# Substitutions at the interface of an antibody Fv with a DUF771 protein

A histidine near the C-terminus of the target, a DUF771 domain-containing protein from *Carnobacterium*, lay between the two chains of a designed antibody Fv and was touched by loops from both. All structures and outcomes described here were predicted by a model, and none was measured experimentally.

Target sequence: MALDELVNELIEIKVNEKMHQLKSEMDLFKPFFKINILSDEIEKTPKWIRENLCTDELMKKKLVKKIGGEWHFRNPEIFKYLHDEWWLKK

Starting Fv: VH: EVQLLESGGGLVQPGGSLRLSCAASGFTLSNKELSWVRQAPGKGLEWVSSIMRYIGFAYYADSVKGRFTISRDNSKNTLYLQMNSLRAEDTAVYYCARLPRQWDLGERENMVWGQGTTVTVSS VL: QAVLTQPASLSASPGASASLTCTLRSGISVGSIWIYWYQQKPGSPPQYLLRYLSDSIKQQGSGVPSRFSGSKDASANAGILLISGLQSEDEADYYCMIDLFFREVFGGGTKLTVL

Co-folded model of the target and the binder:
């Protein structure tokens, strides 16, 4: 019975889980983040976000930009915009 | 065991200030969105404020914006509500709550509320 | 115009079903929004029951009996909490909630009486 080998395997599994969590957490601290992060935080589909937030207006406000074919959203200003301005316009 | 425990309520005159605390145990506060929800005597639930996980973007009901400040101290695993310029209509039981969000869909335990702390604003 | 409207009270018999509605204001469609439901018994804090987006995307709260279920009525622009097989312990206040982009909004609540 290789108890030490079992303990080392469990440590490796825990470390890998921690690394995946940390990578996801790091994306939330970036000055811009991608659509999947925004989708989770505002509870709207990527389709809805593309149709409603990836607009010339919001690009002019520097809240969203397209880099390398992917939409990026300014952190935390996009949340402030949604909280302060979106529902005022109905 | 997962728990939220509010404290800091009391009797205060209009224009006064109080700081509410919410101590969390059994989970890490910064990983979750935390909220304050209040209930005036005989009335329904009213959301007051929330703070986003990790980055800590704070947001407020219109009725308290500019007067209340939500914050957290990760080293103490504690959420705060600083209440300034208190008014009679702020009289309520204040609950600390973890409200469910889309990112935690696989986690249905630990959507807990504290027992509340009472704030009374009266001359 | 309230953002969410719930009937103030509802009565039903033990063993029957109760259908609690949560109607969204004109301009806010029920179709693409999570509806959250909470139960509150006298003298206690609220408790999370369930949340409903669609039949395929929903969540029952821990320990919440399966006789509690969520749905939507698109023609009425409403979320629905269905409680089947009513028991006396289901007598409580029930609140719906939605998130309007970092504005959490509760309904006024429905007092359910089981007679």
């Amino acid at each position: 019975m290789a108890l030490d080998e079992l303990v080392n395997e469990l440590i490796e599994i825990k470390v890998n889980e921690k690394m995946h969590q940390l990578k996801s957490e790091m994306d939330l601290f970036k000055p811009f983040f991608k659509i999947n992060i925004l989708s989770d935080e505002i509870e709207k589909t990527p389709k809805w976000i593309r149709e409603n937030l990836c607009t010339d207006e919001l690009m002019k406000k520097k809240l969203v930009k397209k880099i390398g074919g992917e939409w990026h959203f300014r952190n935390p200003e996009i949340f402030k915009y949604l909280h302060d301005e979106w529902w005022l316009k109905k | 065991e997962v728990q939220l425990l509010e404290s800091g309520g009391g009797l205060v005159q209009p224009g006064g200030s109080l700081r509410l605390s919410c101590a969390a145990s059994g989970f890490t506060l910064s990983n979750k969105e935390l909220s304050w929800v209040r209930q005036a005597p005989g009335k329904g639930l009213e959301w007051v404020s929330s703070i986003m996980r990790y980055i800590g973007f704070a947001y407020y009901a219109d009725s308290v914006k500019g007067r209340f400040t939500i914050s957290r101290d990760n080293s103490k695993n504690t959420l705060y509500l600083q209440m300034n310029s208190l008014r009679a209509e702020d009289t309520a039981v204040y609950y600390c709550a973890r409200l469910p969000r889309q990112w935690d869909l696989g986690e249905r335990e630990n959507m807990v509320w504290g027992q509340g702390t009472t704030v009374t604003v009266s001359s | 115009q309230a953002v969410l409207t719930q009937p103030a009270s509802l009565s039903a018999s033990p063993g029957a079903s109760a259908s609690l509605t949560c109607t969204l204001r004109s301009g806010i469609s029920v179709g693409s929004i999570w509806i959250y439901w909470y139960q509150q018994k006298p003298g206690s804090p609220p408790q999370y029951l369930l949340r409903y987006l669609s039949d395929s995307i929903k969540q029952q709260g821990s320990g919440v009996p399966s006789r509690f279920s969520g749905s939507k009525d698109a023609s009425a622009n409403a979320g629905i909490l269905l409680i089947s097989g009513l028991q006396s312990e289901d007598e409580a206040d029930y609140y719906c909630m939605i998130d309007l982009f970092f504005r959490e909004v509760f309904g006024g609540g429905t007092k359910l009486t089981v007679l």

Residues were numbered sequentially along each chain. Below, binder residues carry the prefix VH or VL, and unprefixed residues belong to the target.

That histidine, His83, bordered a hydrophobic surface formed by Ile42, Trp48, Leu82, Trp86 and Trp87, which CDR-L3 covered. CDR-H2 lay across Leu28, Phe29 and Phe79, while CDR-H3 faced the acidic stretch of Asp40, Glu41 and Glu43. Each mutant was made from the running best and compared with it.

## CDR-H3 and the acidic stretch

VH Q102K, in CDR-H3, was predicted to bind better than the starting design and became the running best. The glutamine had hydrogen-bonded to the backbone of Ser39. Lysine instead formed a salt bridge with Asp40, while keeping the packing and backbone hydrogen bond to Glu43. A positive charge plausibly suited this acidic stretch, although the backbone of VH Tyr60 also gained a hydrogen bond to His83.

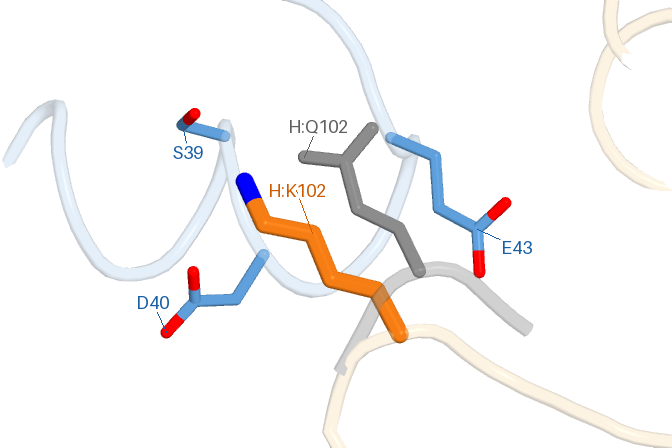
VH Q102K, with the old side chain in gray, the new one in orange, and the target's Ser39, Asp40 and Glu43 in blue. In every panel, a dashed line is a polar contact in that particular model; the text counts only contacts that most of the models share.

## CDR-H2, CDR-L3 and the hydrophobic surfaces

VH F57R + VL L100W, in CDR-H2 and CDR-L3, was predicted to bind far worse. The phenylalanine had rested against Phe79, Lys80 and His83, and the leucine against Trp87. The mutant could not be placed reliably, so its contacts were unknown. Arginine may have been unwelcome beside Lys80, or tryptophan too bulky, but the two effects were not separated.

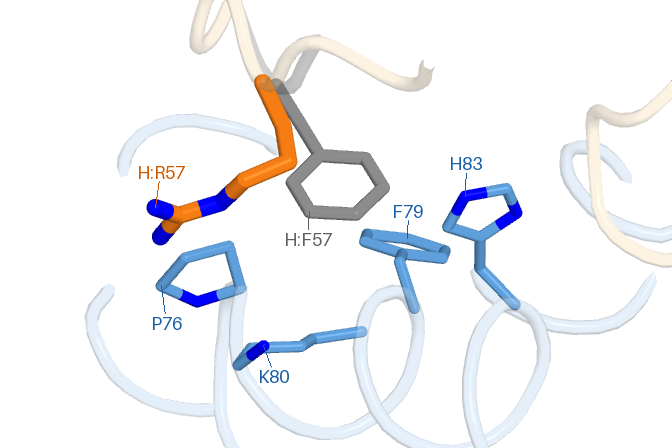
VH F57R laid onto the earlier design's pose, near Pro76, Phe79, Lys80 and His83.

With VH I55F alone, the Fv was predicted to bind worse. This CDR-H2 isoleucine had sat among Leu28, Phe29 and Phe79, and no dependable pose emerged for its replacement. Since both side chains are hydrophobic, the difficulty may have been fitting a rigid ring into the loop as it then stood.

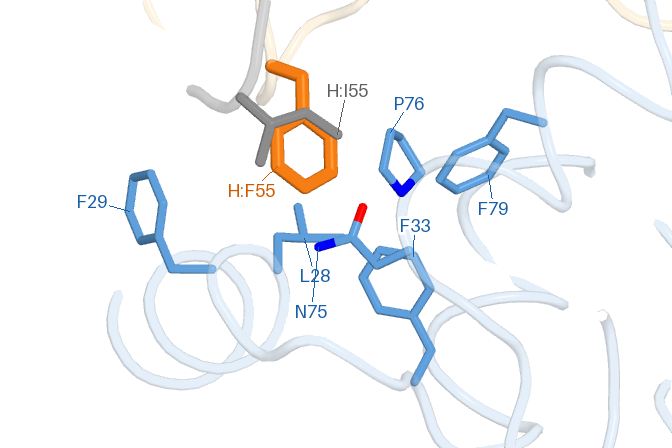
VH I55F among target residues including Leu28, Phe29, Phe33 and Phe79.

VH Y54R + W103G, spanning CDR-H2 and CDR-H3, left predicted binding about the same and was not adopted. The tyrosine had hydrogen-bonded to Glu25 and lain against Glu25, Leu28 and Phe29, whereas arginine kept only Leu28. Glycine gave up the tryptophan's packing against Asp40 and Glu41. Contacts elsewhere also disappeared, including that of VH Ile55 with Phe79, and nothing in the new contacts explained why these losses were tolerated.

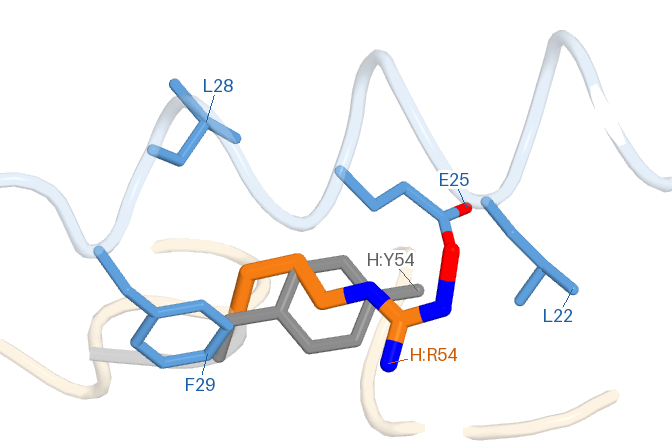
VH Y54R beside Leu22, Glu25, Leu28 and Phe29.

The light-chain mutant VL G27D + S32G + F102T was predicted to bind far worse, and its position on the target was uncertain. In CDR-L1, VL Gly27 had made no steady contact, while the backbone of VL Ser32 had hydrogen-bonded to Lys44. In CDR-L3, VL Phe102 had covered Ile42, Phe79, Leu82 and His83. Exchanging that ring for a small polar threonine was a likely cost, though the other substitutions could have contributed.

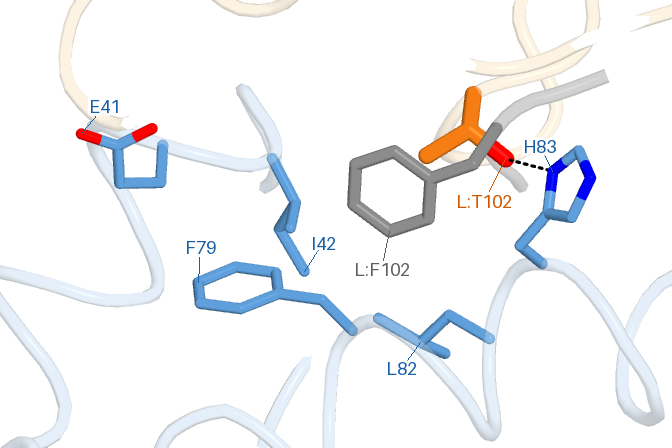
VL F102T with Glu41, Ile42, Phe79, Leu82 and His83.

VH R53Q removed a charge from CDR-H2, and the mutant was predicted to bind worse. The arginine had formed a salt bridge with Glu41 and leaned on Leu28. No trustworthy pose showed what glutamine did instead, but a neutral amide cannot form a salt bridge, which suggested that the charge mattered.

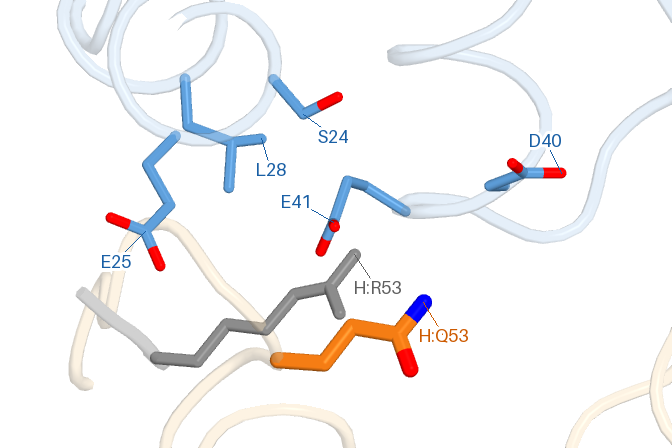
VH R53Q near Glu25, Leu28, Asp40 and Glu41.

For VH I55Y + W103S, predicted binding was worse. Tyrosine retained only Phe29 of the isoleucine's hydrophobic partners, and serine merely grazed Asp40 and Glu41, where the tryptophan had packed. VH Glu33 also came close to the like-charged Glu41. Thinner packing and repulsion were both plausible causes, and neither substitution could be blamed alone.

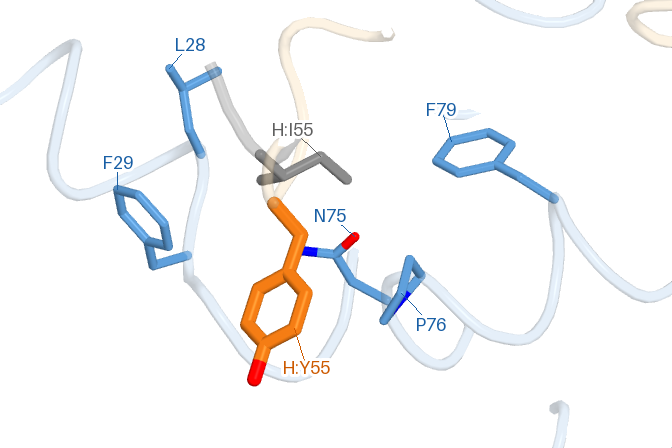
VH I55Y with Leu28, Phe29, Asn75, Pro76 and Phe79.

VH F57Y + VL F101P gave an Fv that was predicted to bind far worse and had no well-defined placement. VL Phe101, in CDR-L3, had nestled among Ile42, Lys44, Trp48, Leu82, Trp86 and Trp87. Proline would fill little of that space and would constrain the loop's backbone. This seemed more disruptive than adding a hydroxyl to VH Phe57 beside Phe79, although neither change was tested alone.

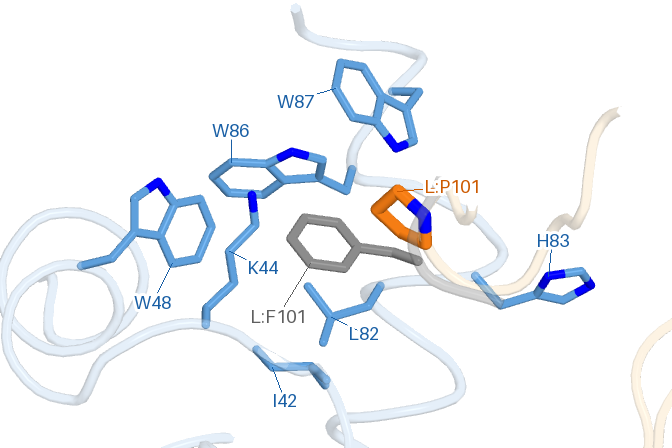
VL F101P laid onto the earlier design's pose, among Ile42, Trp48, Leu82, Trp86 and Trp87.

Spread over CDR-H2, CDR-H3 and CDR-L3, VH Y54N + VH R101K + VL R103S was predicted to bind far worse. VH Tyr54 had engaged Glu25, Leu28 and Phe29, VH Arg101 had only brushed Glu43, and VL Arg103 had hydrogen-bonded to the backbone of His83. The shorter replacements may have lost reach at several places at once, but the modelled complex was too uncertain to show this.

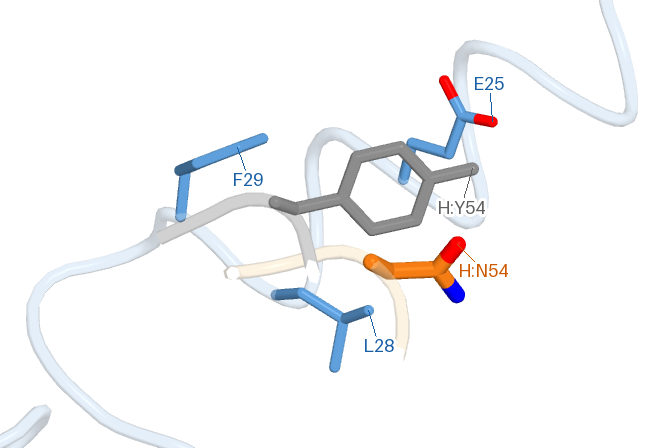
VH Y54N beside Glu25, Leu28 and Phe29.

On its own, VL F102I was predicted to bind worse. Isoleucine kept this CDR-L3 position hydrophobic, yet the mutant yielded no reliable pose. Hydrophobicity alone therefore seemed insufficient, and a broad, flat ring probably fitted the surface of Ile42, Phe79, Leu82 and His83 better than a branched chain.

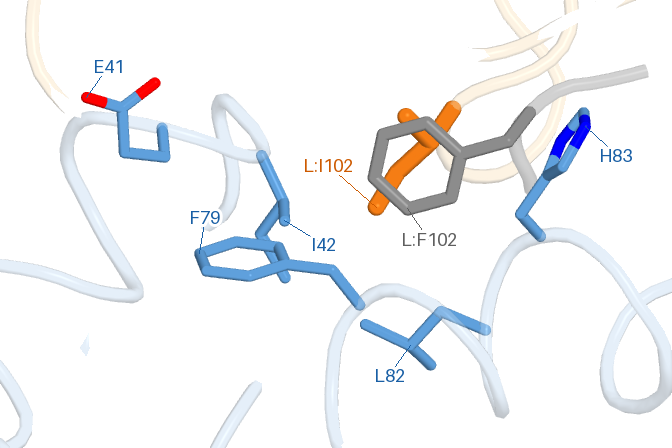
VL F102I with Glu41, Ile42, Phe79, Leu82 and His83.

## The heavy-chain loops around Asp40 and Glu41

VH Y54K + I55F + N110Q was predicted to bind far better and became the running best. The Fv shifted on the target. In place of the tyrosine's hydrogen bond to Glu25, VH Lys54 formed a salt bridge with Asp40, while still touching Leu28. VH Phe55 settled among Leu28, Phe33, Ile37, Glu41, Asn75 and Phe79, a broader surface than the isoleucine had reached. The backbone of VH residues 53 to 55 now hydrogen-bonded to Glu41, VH Arg53 moved its salt bridge from Glu41 to Asp40, and VH Phe57 exchanged Lys80 for Pro76. VH position 110, in CDR-H3, made no steady contact before or after.

Because VH I55F alone had been unfavorable, the ring's value apparently depended on its surroundings. The lysine may have drawn the loop toward Asp40 and allowed the ring to fit, but no mutant isolated its contribution or that of VH N110Q.

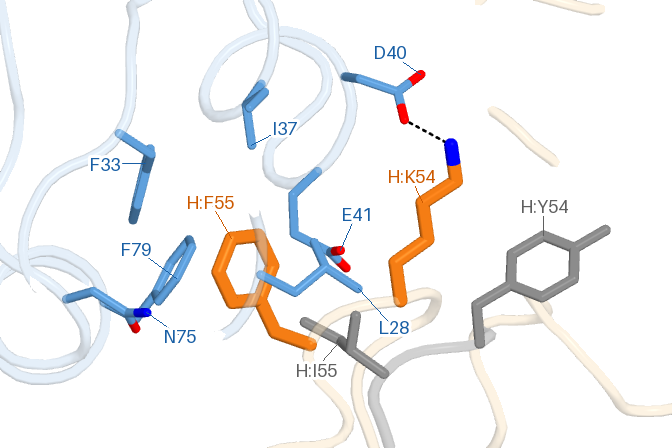
VH I55F + Y54K, with the old binder laid onto the new pose, near Leu28, Phe33, Ile37, Asp40, Glu41 and Phe79.

In this background, VH W103G was predicted to bind far worse. The CDR-H3 tryptophan had come to lie against Glu43 and Lys44, whereas glycine offered only a backbone hydrogen bond to Glu43. VH Arg53 and VH Lys54 lost their backbone bonds to Glu41, and gains elsewhere, including a salt bridge from VH Lys65 to Asp84, did not compensate. The same substitution had been tolerated alongside VH Y54R, so the tryptophan may have mattered more in the shifted pose, or the arginine may have masked its loss.

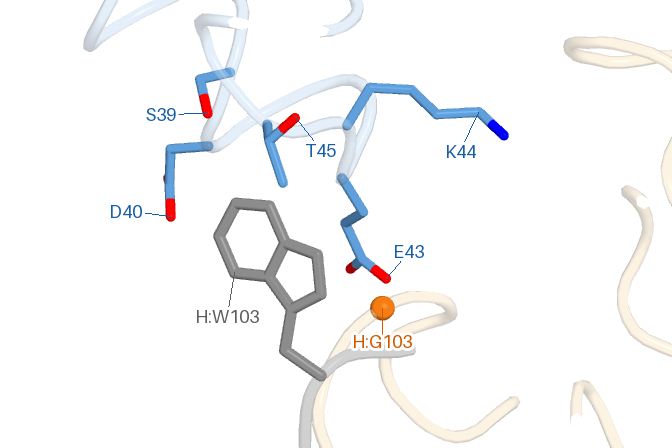
VH W103G near Ser39, Asp40, Glu43, Lys44 and Thr45.

## The light-chain loops and CDR-H2

VL I57Y, in CDR-L2, made no appreciable difference to predicted binding and was not kept. Neither side chain steadily touched the target, which probably accounted for the result. Elsewhere, VH Trp103 traded its packing against Lys44 for a hydrogen bond to the backbone of Glu43.

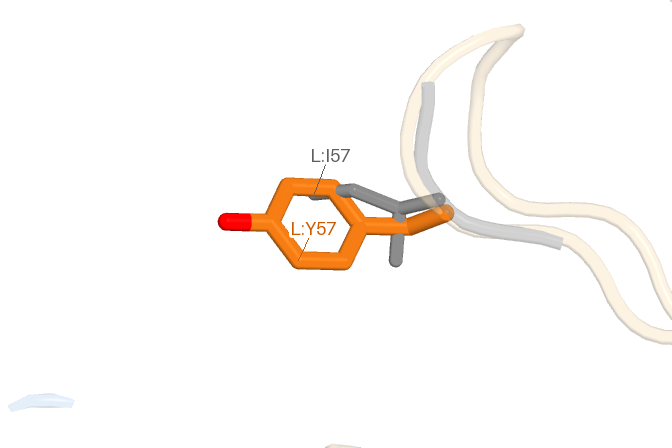
VL I57Y, with no target residue close enough to be drawn.

VH R53K + VL R103A was predicted to bind about as well as the running best, which stayed in place. Lysine preserved the arginine's hydrogen bonds with Asp40 and Glu41 and formed a salt bridge with Glu43 instead of Asp40, while VH Arg101 lost its own bridge to Glu43. Alanine surrendered the hydrogen bond to His83 and most of the packing against His83 and Trp87. Either positive side chain thus appeared workable at VH 53, and VL Arg103 seemed dispensable in this combination.

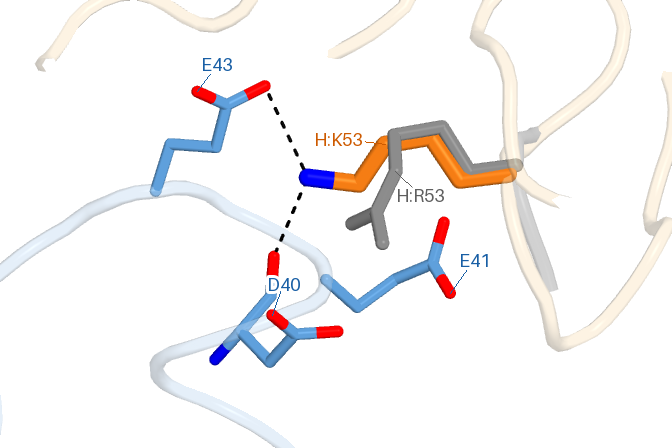
VH R53K beside Asp40, Glu41 and Glu43.

With VH Y59N + VL S26M + VL F101Q, the Fv was predicted to bind far worse and could not be positioned with confidence. VH Tyr59 in CDR-H2 had rested on His83, and VL Ser26 in CDR-L1 had scarcely reached Lys90. VL Phe101 had occupied the hydrophobic surface around Trp48, Leu82 and Trp86, where a polar glutamine would be a poor match. This reading agreed with the earlier proline mutant, though both carried other substitutions.

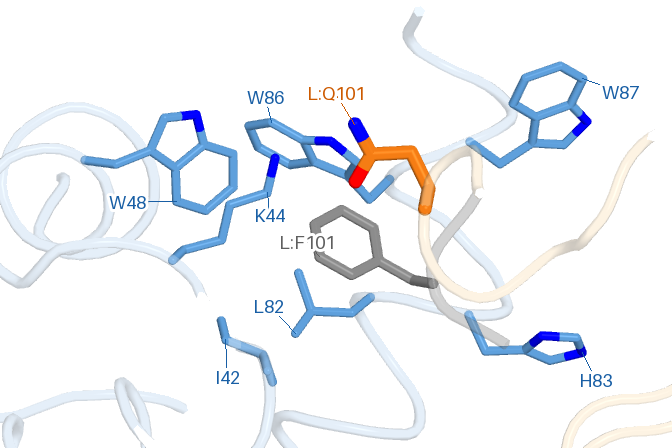
VL F101Q among Ile42, Trp48, Leu82, Trp86 and Trp87.

VH L34M + VL S32E, in CDR-H1 and CDR-L1, was predicted to bind better and was carried forward. Neither leucine nor methionine steadily contacted the target, and glutamate, like serine, only skimmed Lys44. The gains appeared elsewhere: VL Arg25 hydrogen-bonded to the backbone of Leu88, and VL Arg103 bonded to the backbone of His83 and packed against Leu88. An indirect adjustment of the loops was possible, but the substituted residues' own contacts did not explain the improvement.

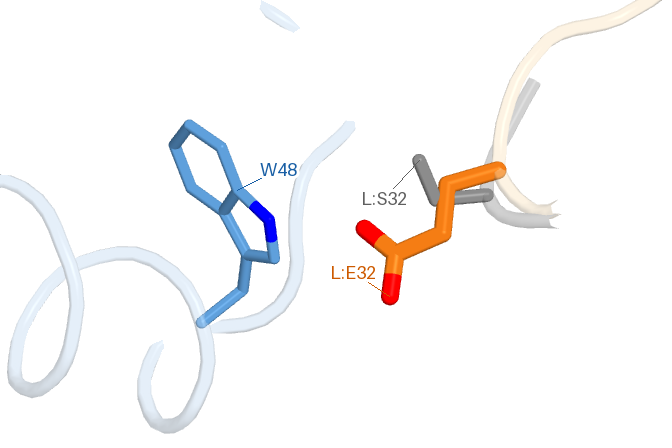
VL S32E with the target's Trp48.

For VH F57P + VL E32G, predicted binding was far worse. Proline touched Phe79 and Lys80, where phenylalanine had covered Pro76 and Phe79, and glycine remained at the fringe of Lys44. VH Arg53 lost its backbone-mediated hydrogen bonds with Asp40 and Glu41 and returned to a salt bridge with Glu41, while VH Phe55 left Asn75. These changes suggested that proline had distorted CDR-H2, although a cost from the glycine could not be excluded.

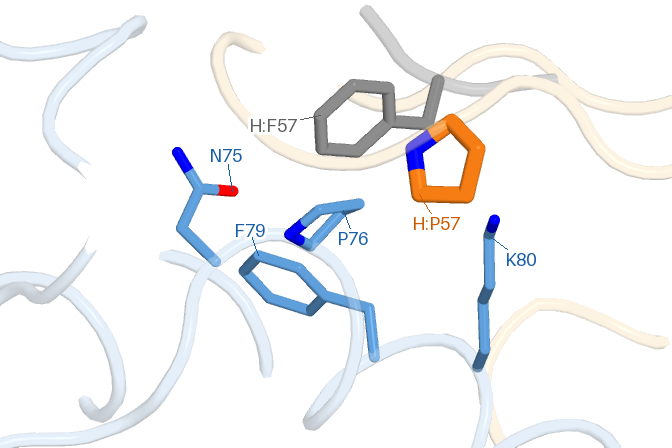
VH F57P near Asn75, Pro76, Phe79 and Lys80.

VH R53Q, now made in the shifted interface, was predicted to bind worse. Glutamine hydrogen-bonded to the backbones of Asp40 and Glu41 but could not replace the salt bridge with Asp40, and the light chain's contacts with Leu88 were lost. Together with the earlier glutamine and lysine mutants, this pointed to a preference for positive charge that hydrogen bonding alone did not satisfy.

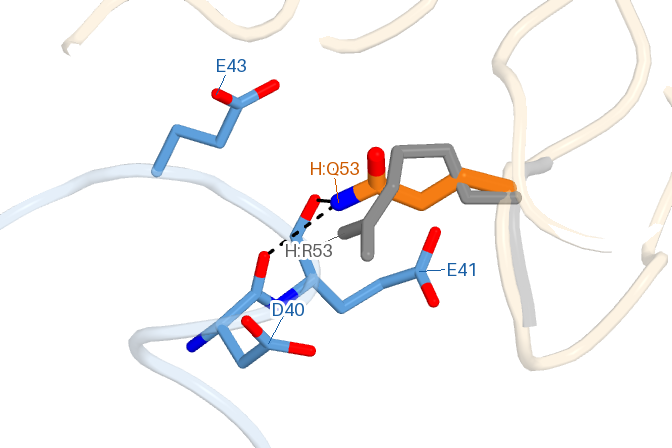
VH R53Q beside Asp40, Glu41 and Glu43.

## The interface as a whole

The overall best design carried VH L34M + Y54K + I55F + Q102K + N110Q and VL S32E. It was predicted to bind far better than the starting Fv, and its interface was modelled with confidence.

Final Fv: VH: EVQLLESGGGLVQPGGSLRLSCAASGFTLSNKEMSWVRQAPGKGLEWVSSIMRKFGFAYYADSVKGRFTISRDNSKNTLYLQMNSLRAEDTAVYYCARLPRKWDLGEREQMVWGQGTTVTVSS VL: QAVLTQPASLSASPGASASLTCTLRSGISVGEIWIYWYQQKPGSPPQYLLRYLSDSIKQQGSGVPSRFSGSKDASANAGILLISGLQSEDEADYYCMIDLFFREVFGGGTKLTVL

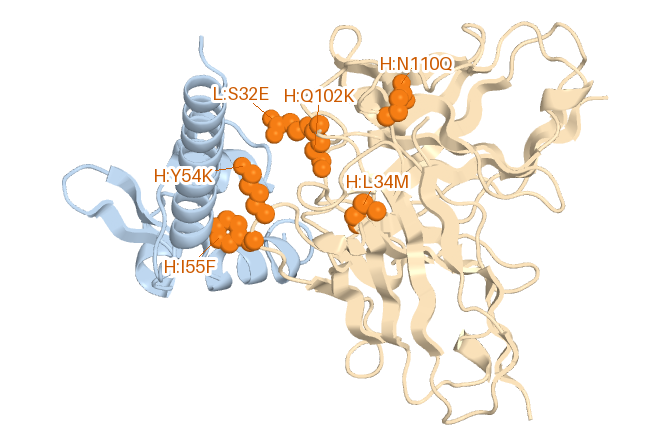
The whole final complex, with the target in pale blue, the binder in pale orange, and the side chains that differ from the start as orange spheres.

The predictions favored positive charge opposite Asp40, Glu41 and Glu43, supplied by VH Arg53, VH Lys54, VH Arg101 and VH Lys102, with the CDR-H2 backbone hydrogen-bonded to Glu41. Around this acidic stretch they favored aromatic rings: VL Phe101 against Trp48, Leu82 and Trp86, VL Phe102 against Ile42, VH Phe57 against Pro76 and Phe79, and, in the final pose, VH Trp103 against Glu43. VH Phe55 covered the surface around Phe33 and Ile37, but was favored only together with VH Y54K + N110Q. VL 57 tolerated change, as did VL 103 in one combination.

The clearest changes to avoid, each predicted to weaken binding on its own, were a neutral glutamine at VH 53, a branched isoleucine at VL 102 and, after the pose had shifted, glycine at VH 103. On the less direct evidence of combined substitutions, the predictions also disfavored proline or glutamine at VL 101 and proline or arginine at VH 57, all of which took an aromatic ring away from a hydrophobic surface.